Changing a minibinder against a PKD domain-containing protein

The target is a PKD domain-containing protein from Bacillaceae.

Target sequence: MAYAVKLVGVPAFTVVGQQQPIQVCALSTEETEIPTYIQVTLGDSDQRHDIEFSFSNGEAIRFNRVGVHIFEPVIINSCGSIVSTYNRRGTYYFYVELKDARNNETLDREVVVVKVYKDKECMKNKHKNL

Starting binder sequence: QSVRELIAISLSALNRLKRSASPSQRRLIRAFRRRLVRAMISGSGIEMSPEEQRDFSEFIRLVSAGDNAAAYEVAERLLERLRRRQ

Structure prediction before any mutation:
């Protein structure tokens, strides 16, 4: 694949209130740079979602329903650092797309699933009872 | 720090170095970046010795501190090792 989007440091399981640093990477093996952006869609759920992404410049984005966020501008072959904090328990499906800014076509797609528990005790109990 | 996290942070550090890089330094950055990007895209088989992980961490620290000359020395050493392992 000539283009890729990668999320690094996203846990499969976490708890409400836990700050988790993650890296969002836009990657290409092509020599020619094209303008790109990253679109993150939070998928449908039975439960109301509440997640915040915090950036190093102090800005934050909060999703409290199904939502879309676009990270622009994106420097190809780089990674941006953000911190995620979940404010409600539930299962979060993130549909992450690297897009060509010239025509809005998807260059790569990744699905990330995070299960968020109320606290560490609830999380331990769910995994001990396999 | 996972190996993938070190690579991701190093890619960002390389972009910082590029801002003031000479033509020869840009060639080094491009070569190093290409290796890191290939490693991230392939996903599997990314292995680093503890020494290499310390060197990646030192590279990141030096760029953050603005010590570009030292950062280039570490980057050159890391690139040479990565080439030999392939």
């Amino acid at each position: 694949m000539a283009y890729a989007v990668k999320l690094v440091g996203v846990p499969a399981f976490t708890v409400v209130g836990q700050q988790q640093p993650i890296q969002v990477c836009a990657l290409s093996t092509e020599e020619t740079e094209i303008p790109t952006y990253i679109q993150v869609t939070l998928g449908d759920s039975d439960q109301r979602h509440d997640i915040e992404f915090s950036f190093s410049n102090g800005e934050a984005i909060r999703f409290n329903r199904v939502g879309v966020h676009i990270f622009e501008p994106v420097i190809i072959n780089s990674c941006g650092s953000i911190v995620s904090t979940y404010n409600r328990r539930g299962t979060y499906y993130f549909y992450v797309e690297l897009k060509d800014a010239r025509n809005n076509e998807t260059l790569d797609r990744e699905v990330v699933v995070v299960k968020v528990y109320k606290d560490k005790e609830c999380m331990k109990n769910k995994h001990k009872n396999l | 720090q996972s190996v993938r996290e070190l690579i991701a942070i190093s890619l960002s550090a390389l972009n910082r170095l590029k801002r003031s890089a000479s033509p020869s330094q840009r060639r080094l950055i491009r070569a190093f970046r290409r290796r890191l990007v290939r490693a991230m895209i392939s996903g599997s088989g990314i292995e680093m010795s503890p020494e290499e992980q310390r060197d990646f961490s030192e590279f990141i620290r030096l760029v953050s501190a603005g010590d570009n000359a030292a950062a280039y020395e570490v980057a050159e050493r890391l690139l040479e090792r990565l080439r030999r392992r392939q």

All structures and changes in binding described here are predicted, not measured.

The first candidate carries R4E+I41M, and its predicted target engagement is greatly improved relative to the starting design. In binder helix 1, R4 puts a positive charge near the target's K6, whereas E4 forms a salt bridge with it and still rests on target V8. In helix 2, I41 contacts target A4 and L27, and the longer, more flexible M41 also reaches M1, Y3, S28 and T29. The binder's M40 gains contact with target C25 and a backbone hydrogen bond with K6. Charge pairing and broader packing may both contribute. This candidate becomes the baseline.

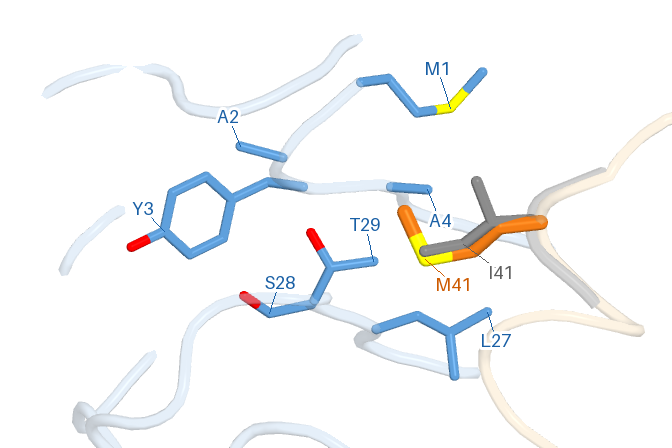
Binder change I41M beside target Y3, A4, L27, S28 and T29, with the old side chain gray, the new one orange and target residues blue. In every panel, a dashed line is a polar contact in that particular model; only those that persist from model to model count as bonds in the text.

For S12P, the predicted direction of binding is upward. S12, in helix 1, donates a hydrogen bond to the backbone of target C79, while proline only grazes S78 and C79. The contacts do not explain the gain, and proline usually strains a helix. P12 joins the baseline.

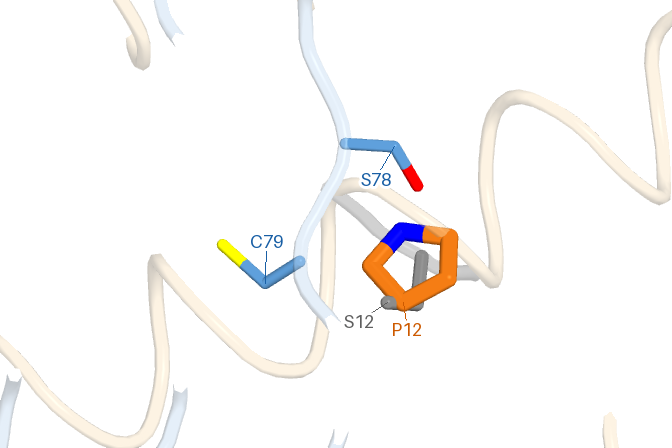
Binder change S12P beside target S78 and C79.

The E5D+L11N change seems to hurt predicted binding badly. In the baseline, both helix 1 residues touch the target lightly, E5 at V8 and Q23, and L11 at L27, N77, S78 and C79. The candidate has no reliable bound structure to compare. Placing a polar amide at a hydrophobic position is a possible cause, but the two changes cannot be separated. Neither is kept.

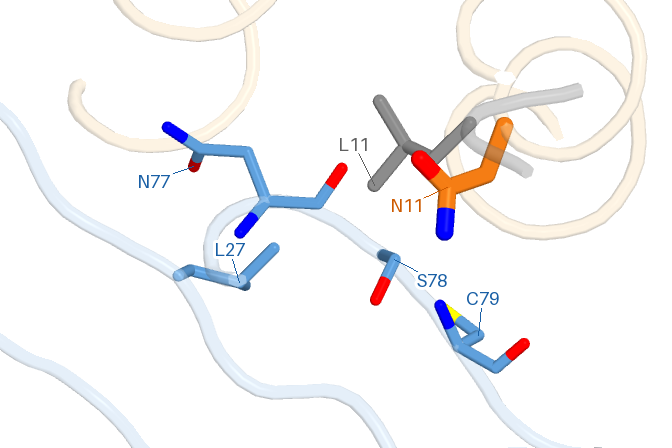
Binder change L11N beside target L27, N77, S78 and C79.

With I9L+R33I, modelled engagement improves relative to the baseline. Leucine at position 9 of helix 1 lies against target Q23, as isoleucine does. In helix 2, R33 contacts target N77 and forms a salt bridge with target E33, whereas I33 only brushes N77. The binder's K18 also loses its salt bridge with E33. These contacts give no clear reason for the gain, though they suggest that charge pairing with E33 is dispensable. Both changes are carried forward.

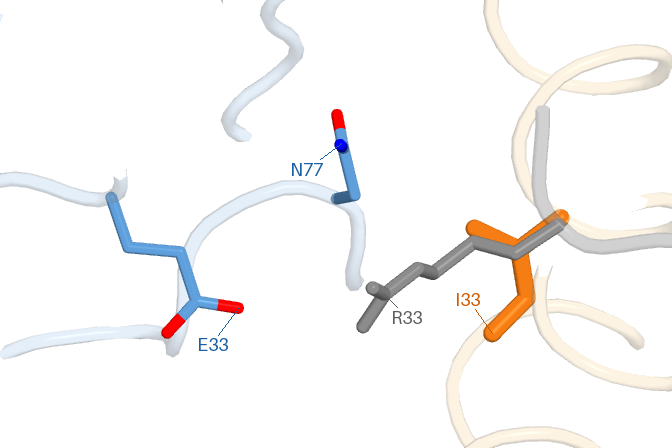
Binder change R33I beside target E33 and N77.

E5D+M40A sends predicted binding sharply downward. Position 5 skims target V8 with either acid. M40, in helix 2, lies against target C25 and L27 and makes its backbone hydrogen bond with K6, but the small A40 has only slight contact with K6 and L27. Binder E4, L9 and V37 lose contacts too, while I7, A8 and R34 gain some. Removing methionine probably leaves space unfilled and lets the binder shift, although E5D may share responsibility. The baseline stands.

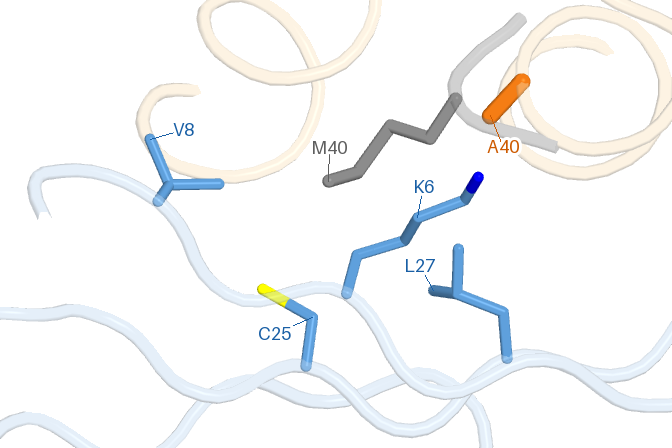
Binder change M40A beside target K6, V8, C25 and L27.

The N15Q+L79F change appears to help in the prediction. N15, in helix 1, hydrogen bonds to the backbone of target N77. Glutamine carries the same amide on a longer arm and reaches the backbone of both I76 and N77, and binder P12 now settles against target C79. Binder position 79, in helix 4, has no consistent target contact with either side chain. The added hydrogen bonding is the more visible explanation, but F79 could act through the binder's fold. Both enter the baseline.

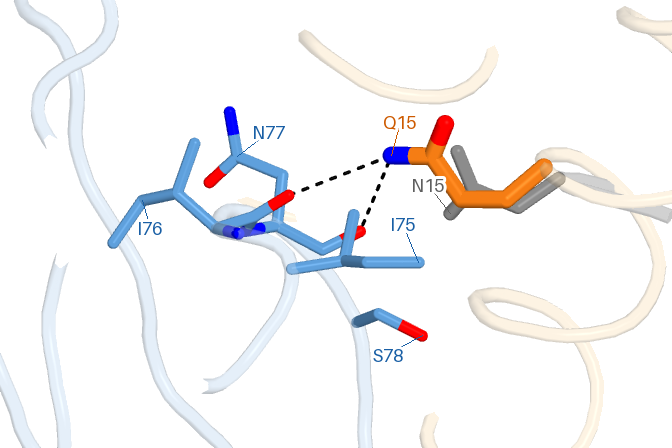
Binder change N15Q beside target I75, I76, N77 and S78.

Under L11H, predicted engagement is greatly reduced. The baseline's L11 nestles against target S78 and C79, and with histidine no dependable complex emerges. Because this change comes alone, it shows that position 11 is sensitive. A flat, polar ring probably fits poorly in a space that suits a branched hydrocarbon. Leucine stays.

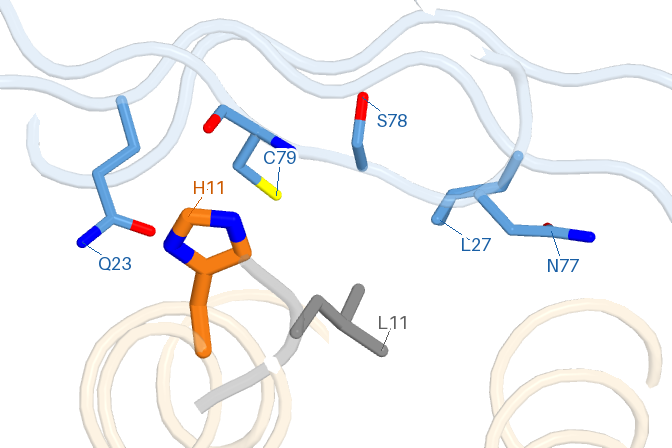
Binder change L11H beside target Q23, L27, N77, S78 and C79.

For L11M+Q15L, computed binding moves steeply downward. M11 keeps contact with target C79 but lies against L27 and N77 instead of S78. L15 touches target S78 and, having no amide, cannot replace the hydrogen bonds to I76 and N77. Binder P12 loses its hold on C79, while R34 gains a salt bridge with target E31. The lost hydrogen bonds, the altered shape at position 11 or both could account for the drop. The candidate is set aside.

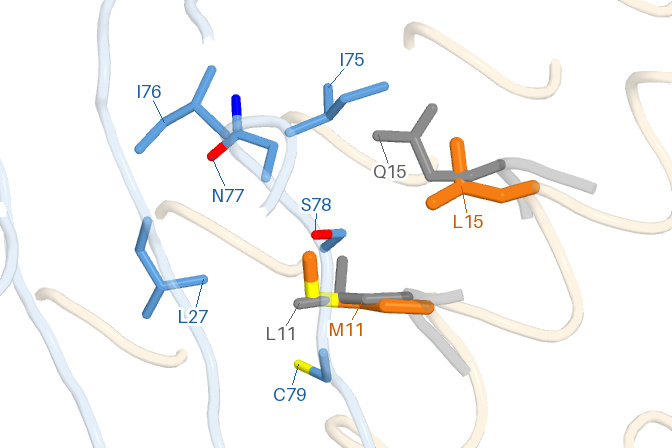
Binder changes L11M+Q15L beside target L27, I76, N77, S78 and C79.

The L9G+P12S change is predicted to hurt. Glycine gives up most of L9's contact with target Q23 and tends to loosen a helix. S12 exchanges proline's packing on target C79 for the earlier hydrogen bond to its backbone, and binder E5 gains contact with target V8. The result agrees with the earlier preference for proline over serine, so the cost of glycine itself is uncertain. The baseline is unchanged.

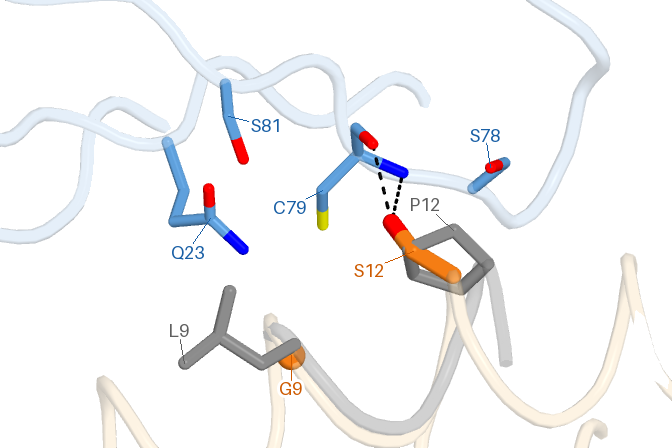
Binder changes L9G+P12S beside target Q23, S78, C79 and S81.

With L9Y+M41F, expected engagement is reduced relative to the baseline. Y9 rests on target Q23 much as leucine does. F41 retains target Y3, A4, L27 and T29, but trades S28 for A2. Elsewhere, binder L11 loses target S78 and M40 loses C25, while E5 gains V8. The rigid rings may disturb the fit of neighboring side chains, though which ring matters more is unresolved. Neither is adopted.

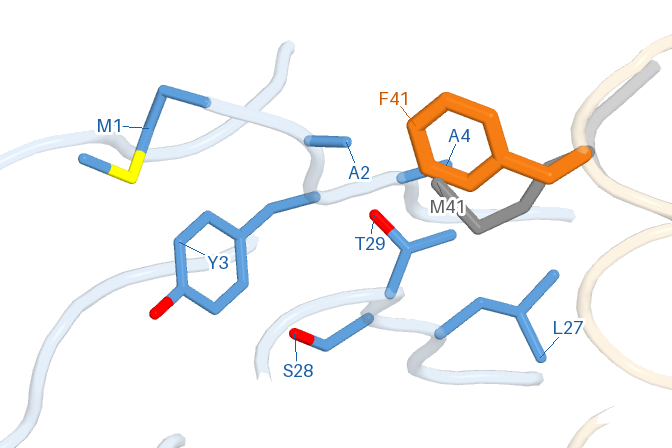
Binder change M41F beside target A2, Y3, A4, L27, S28 and T29.

A8G+M40F turns predicted binding strongly downward. The methyl group of A8, in helix 1, sits against target V8 and Q23, which glycine hardly reaches. F40 contacts target A4, K6 and L27, without methionine's C25 contact or backbone hydrogen bond. Binder L9 and V37 lose contacts and Q15 loses its bond to target I76, despite new packing by I7 and Q15. Together with the M40A candidate, this suggests that position 40 needs a particular shape as well as bulk, but both results involve a second change. A8 and M40 remain.

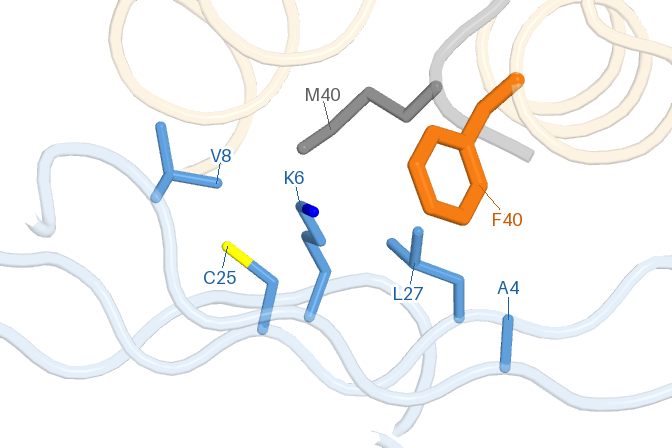
Binder change M40F beside target A4, K6, V8, C25 and L27.

The L11A+R19F change seems to do substantial harm to modelled binding. In the baseline, L11 contacts target S78 and C79, and R19, further along helix 1, just grazes I75. The candidate yields no trustworthy binding arrangement. Alanine is probably too short to fill leucine's place, in keeping with the other replacements at position 11, although an effect of F19 cannot be excluded. Both changes are dropped.

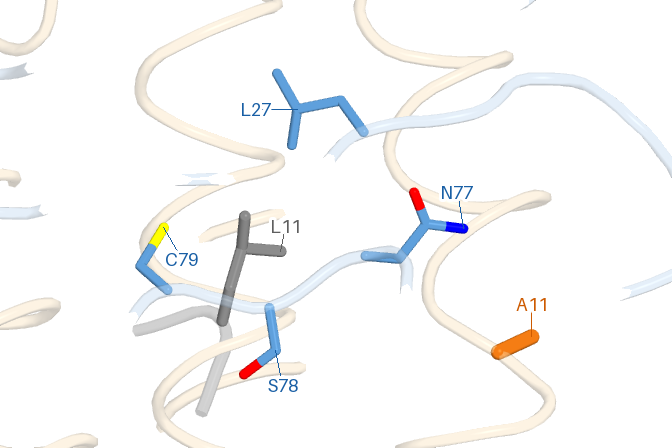
Binder change L11A, laid onto the baseline's pose, beside target L27, N77, S78 and C79.

For I33F+M41G, predicted engagement falls far below the baseline. Before the changes, binder I33 lies against target N77, and M41 spans Y3, A4, L27, S28 and T29. Afterward, the binder cannot be placed with confidence. Glycine removes the side chain behind that broad contact and may weaken helix 2, a plausible cause, though the larger ring at position 33 could contribute. The baseline holds.

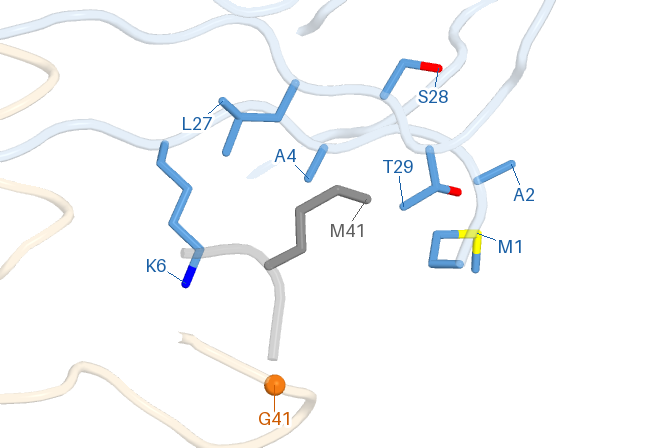
Binder change M41G, laid onto the baseline's pose, beside target A4, L27, S28 and T29.

With Q15A+M41P, the computed direction of binding is markedly downward. No reliable complex is obtained, so the effects must be inferred from the baseline. Alanine cannot make Q15's hydrogen bonds to target I76 and N77. Proline lacks M41's reach from target Y3 to T29 and may distort helix 2, even though helix 1 accepts one at position 12. Neither change is retained.

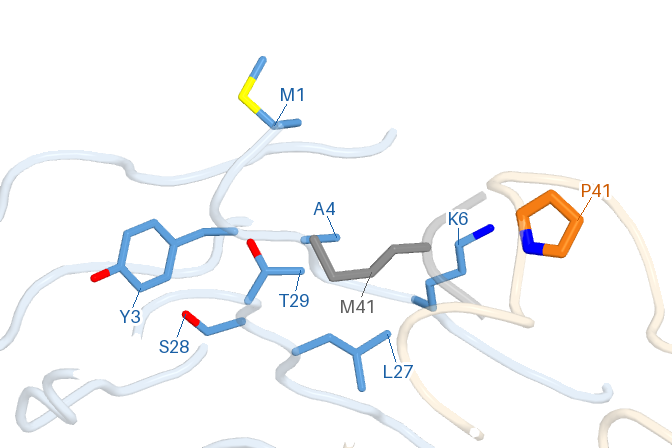
Binder change M41P, laid onto the baseline's pose, beside target Y3, A4, L27, S28 and T29.

The E4D+E5S change seems to do little to predicted binding. D4 stays negative but, being shorter, makes less contact with target V8. S5 replaces a slight touch on V8 with a hydrogen bond to target Q23, and binder M40 loses its backbone hydrogen bond with K6. The gains and losses may cancel, or these contacts may each matter little. The baseline keeps E4 and E5.

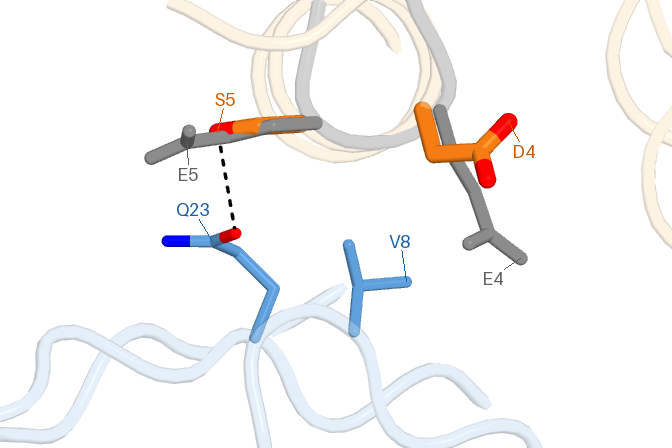
Binder changes E4D+E5S beside target V8 and Q23.

Under I33Q+V37A, modelled engagement is comparable to the baseline. In helix 2, Q33 keeps the contact with target N77 and adds a hydrogen bond to its backbone, while A37 retains valine's contact with L27 but loses N77. Binder R30 gains contact with target E33, and R34 with T29 and E31, as M40 loses C25 and M41 loses T29. This part of the interface appears able to exchange one set of contacts for another. The changes are not carried forward.

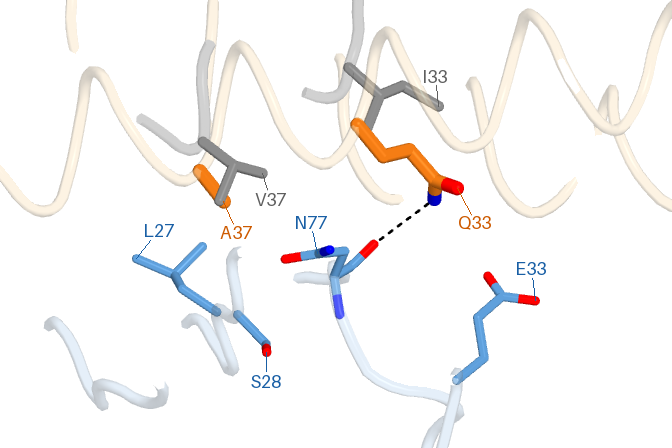
Binder changes I33Q+V37A beside target L27, S28, E33 and N77.

The best design overall is the standing baseline, R4E+I9L+S12P+N15Q+R33I+I41M+L79F. It is predicted to bind far better than the starting design, with a confidently modelled interface.

Final binder sequence: QSVEELIALSLPALQRLKRSASPSQRRLIRAFIRRLVRAMMSGSGIEMSPEEQRDFSEFIRLVSAGDNAAAYEVAERLFERLRRRQ

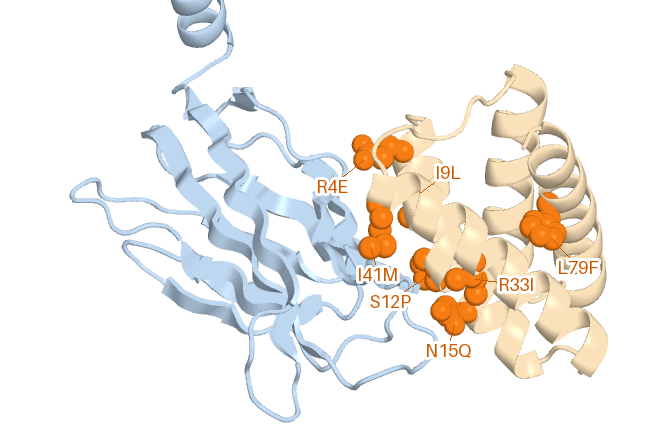
The whole final complex, with the target pale blue, the binder pale orange and side chains that differ from the start as orange spheres.

Against this target, the predictions favor a binder whose first two helices cover the strands around L27 and C79. In helix 1, they favor leucine at position 11 against target S78 and C79, proline over serine at 12, and glutamine at 15, whose amide reaches the backbone of target I76 and N77. Alanine at 8 and leucine at 9 provide nonpolar contact around target Q23. An acid at 4 appears to suit the neighborhood of target K6, although the final model shows only its packing on V8. In helix 2, long, flexible methionines are favored at 40, against target C25 and L27, and at 41, across Y3, A4 and L27 to T29. Binder positions 5, 33 and 37 appear more tolerant.

The predictions argue against replacing L11, removing the amide at 15, putting glycine at 8 or 9, or exchanging either methionine for a small residue or an aromatic ring, and against proline at 41. Most of that evidence comes from paired changes, and only S12P and L11H show the effect of a single position directly.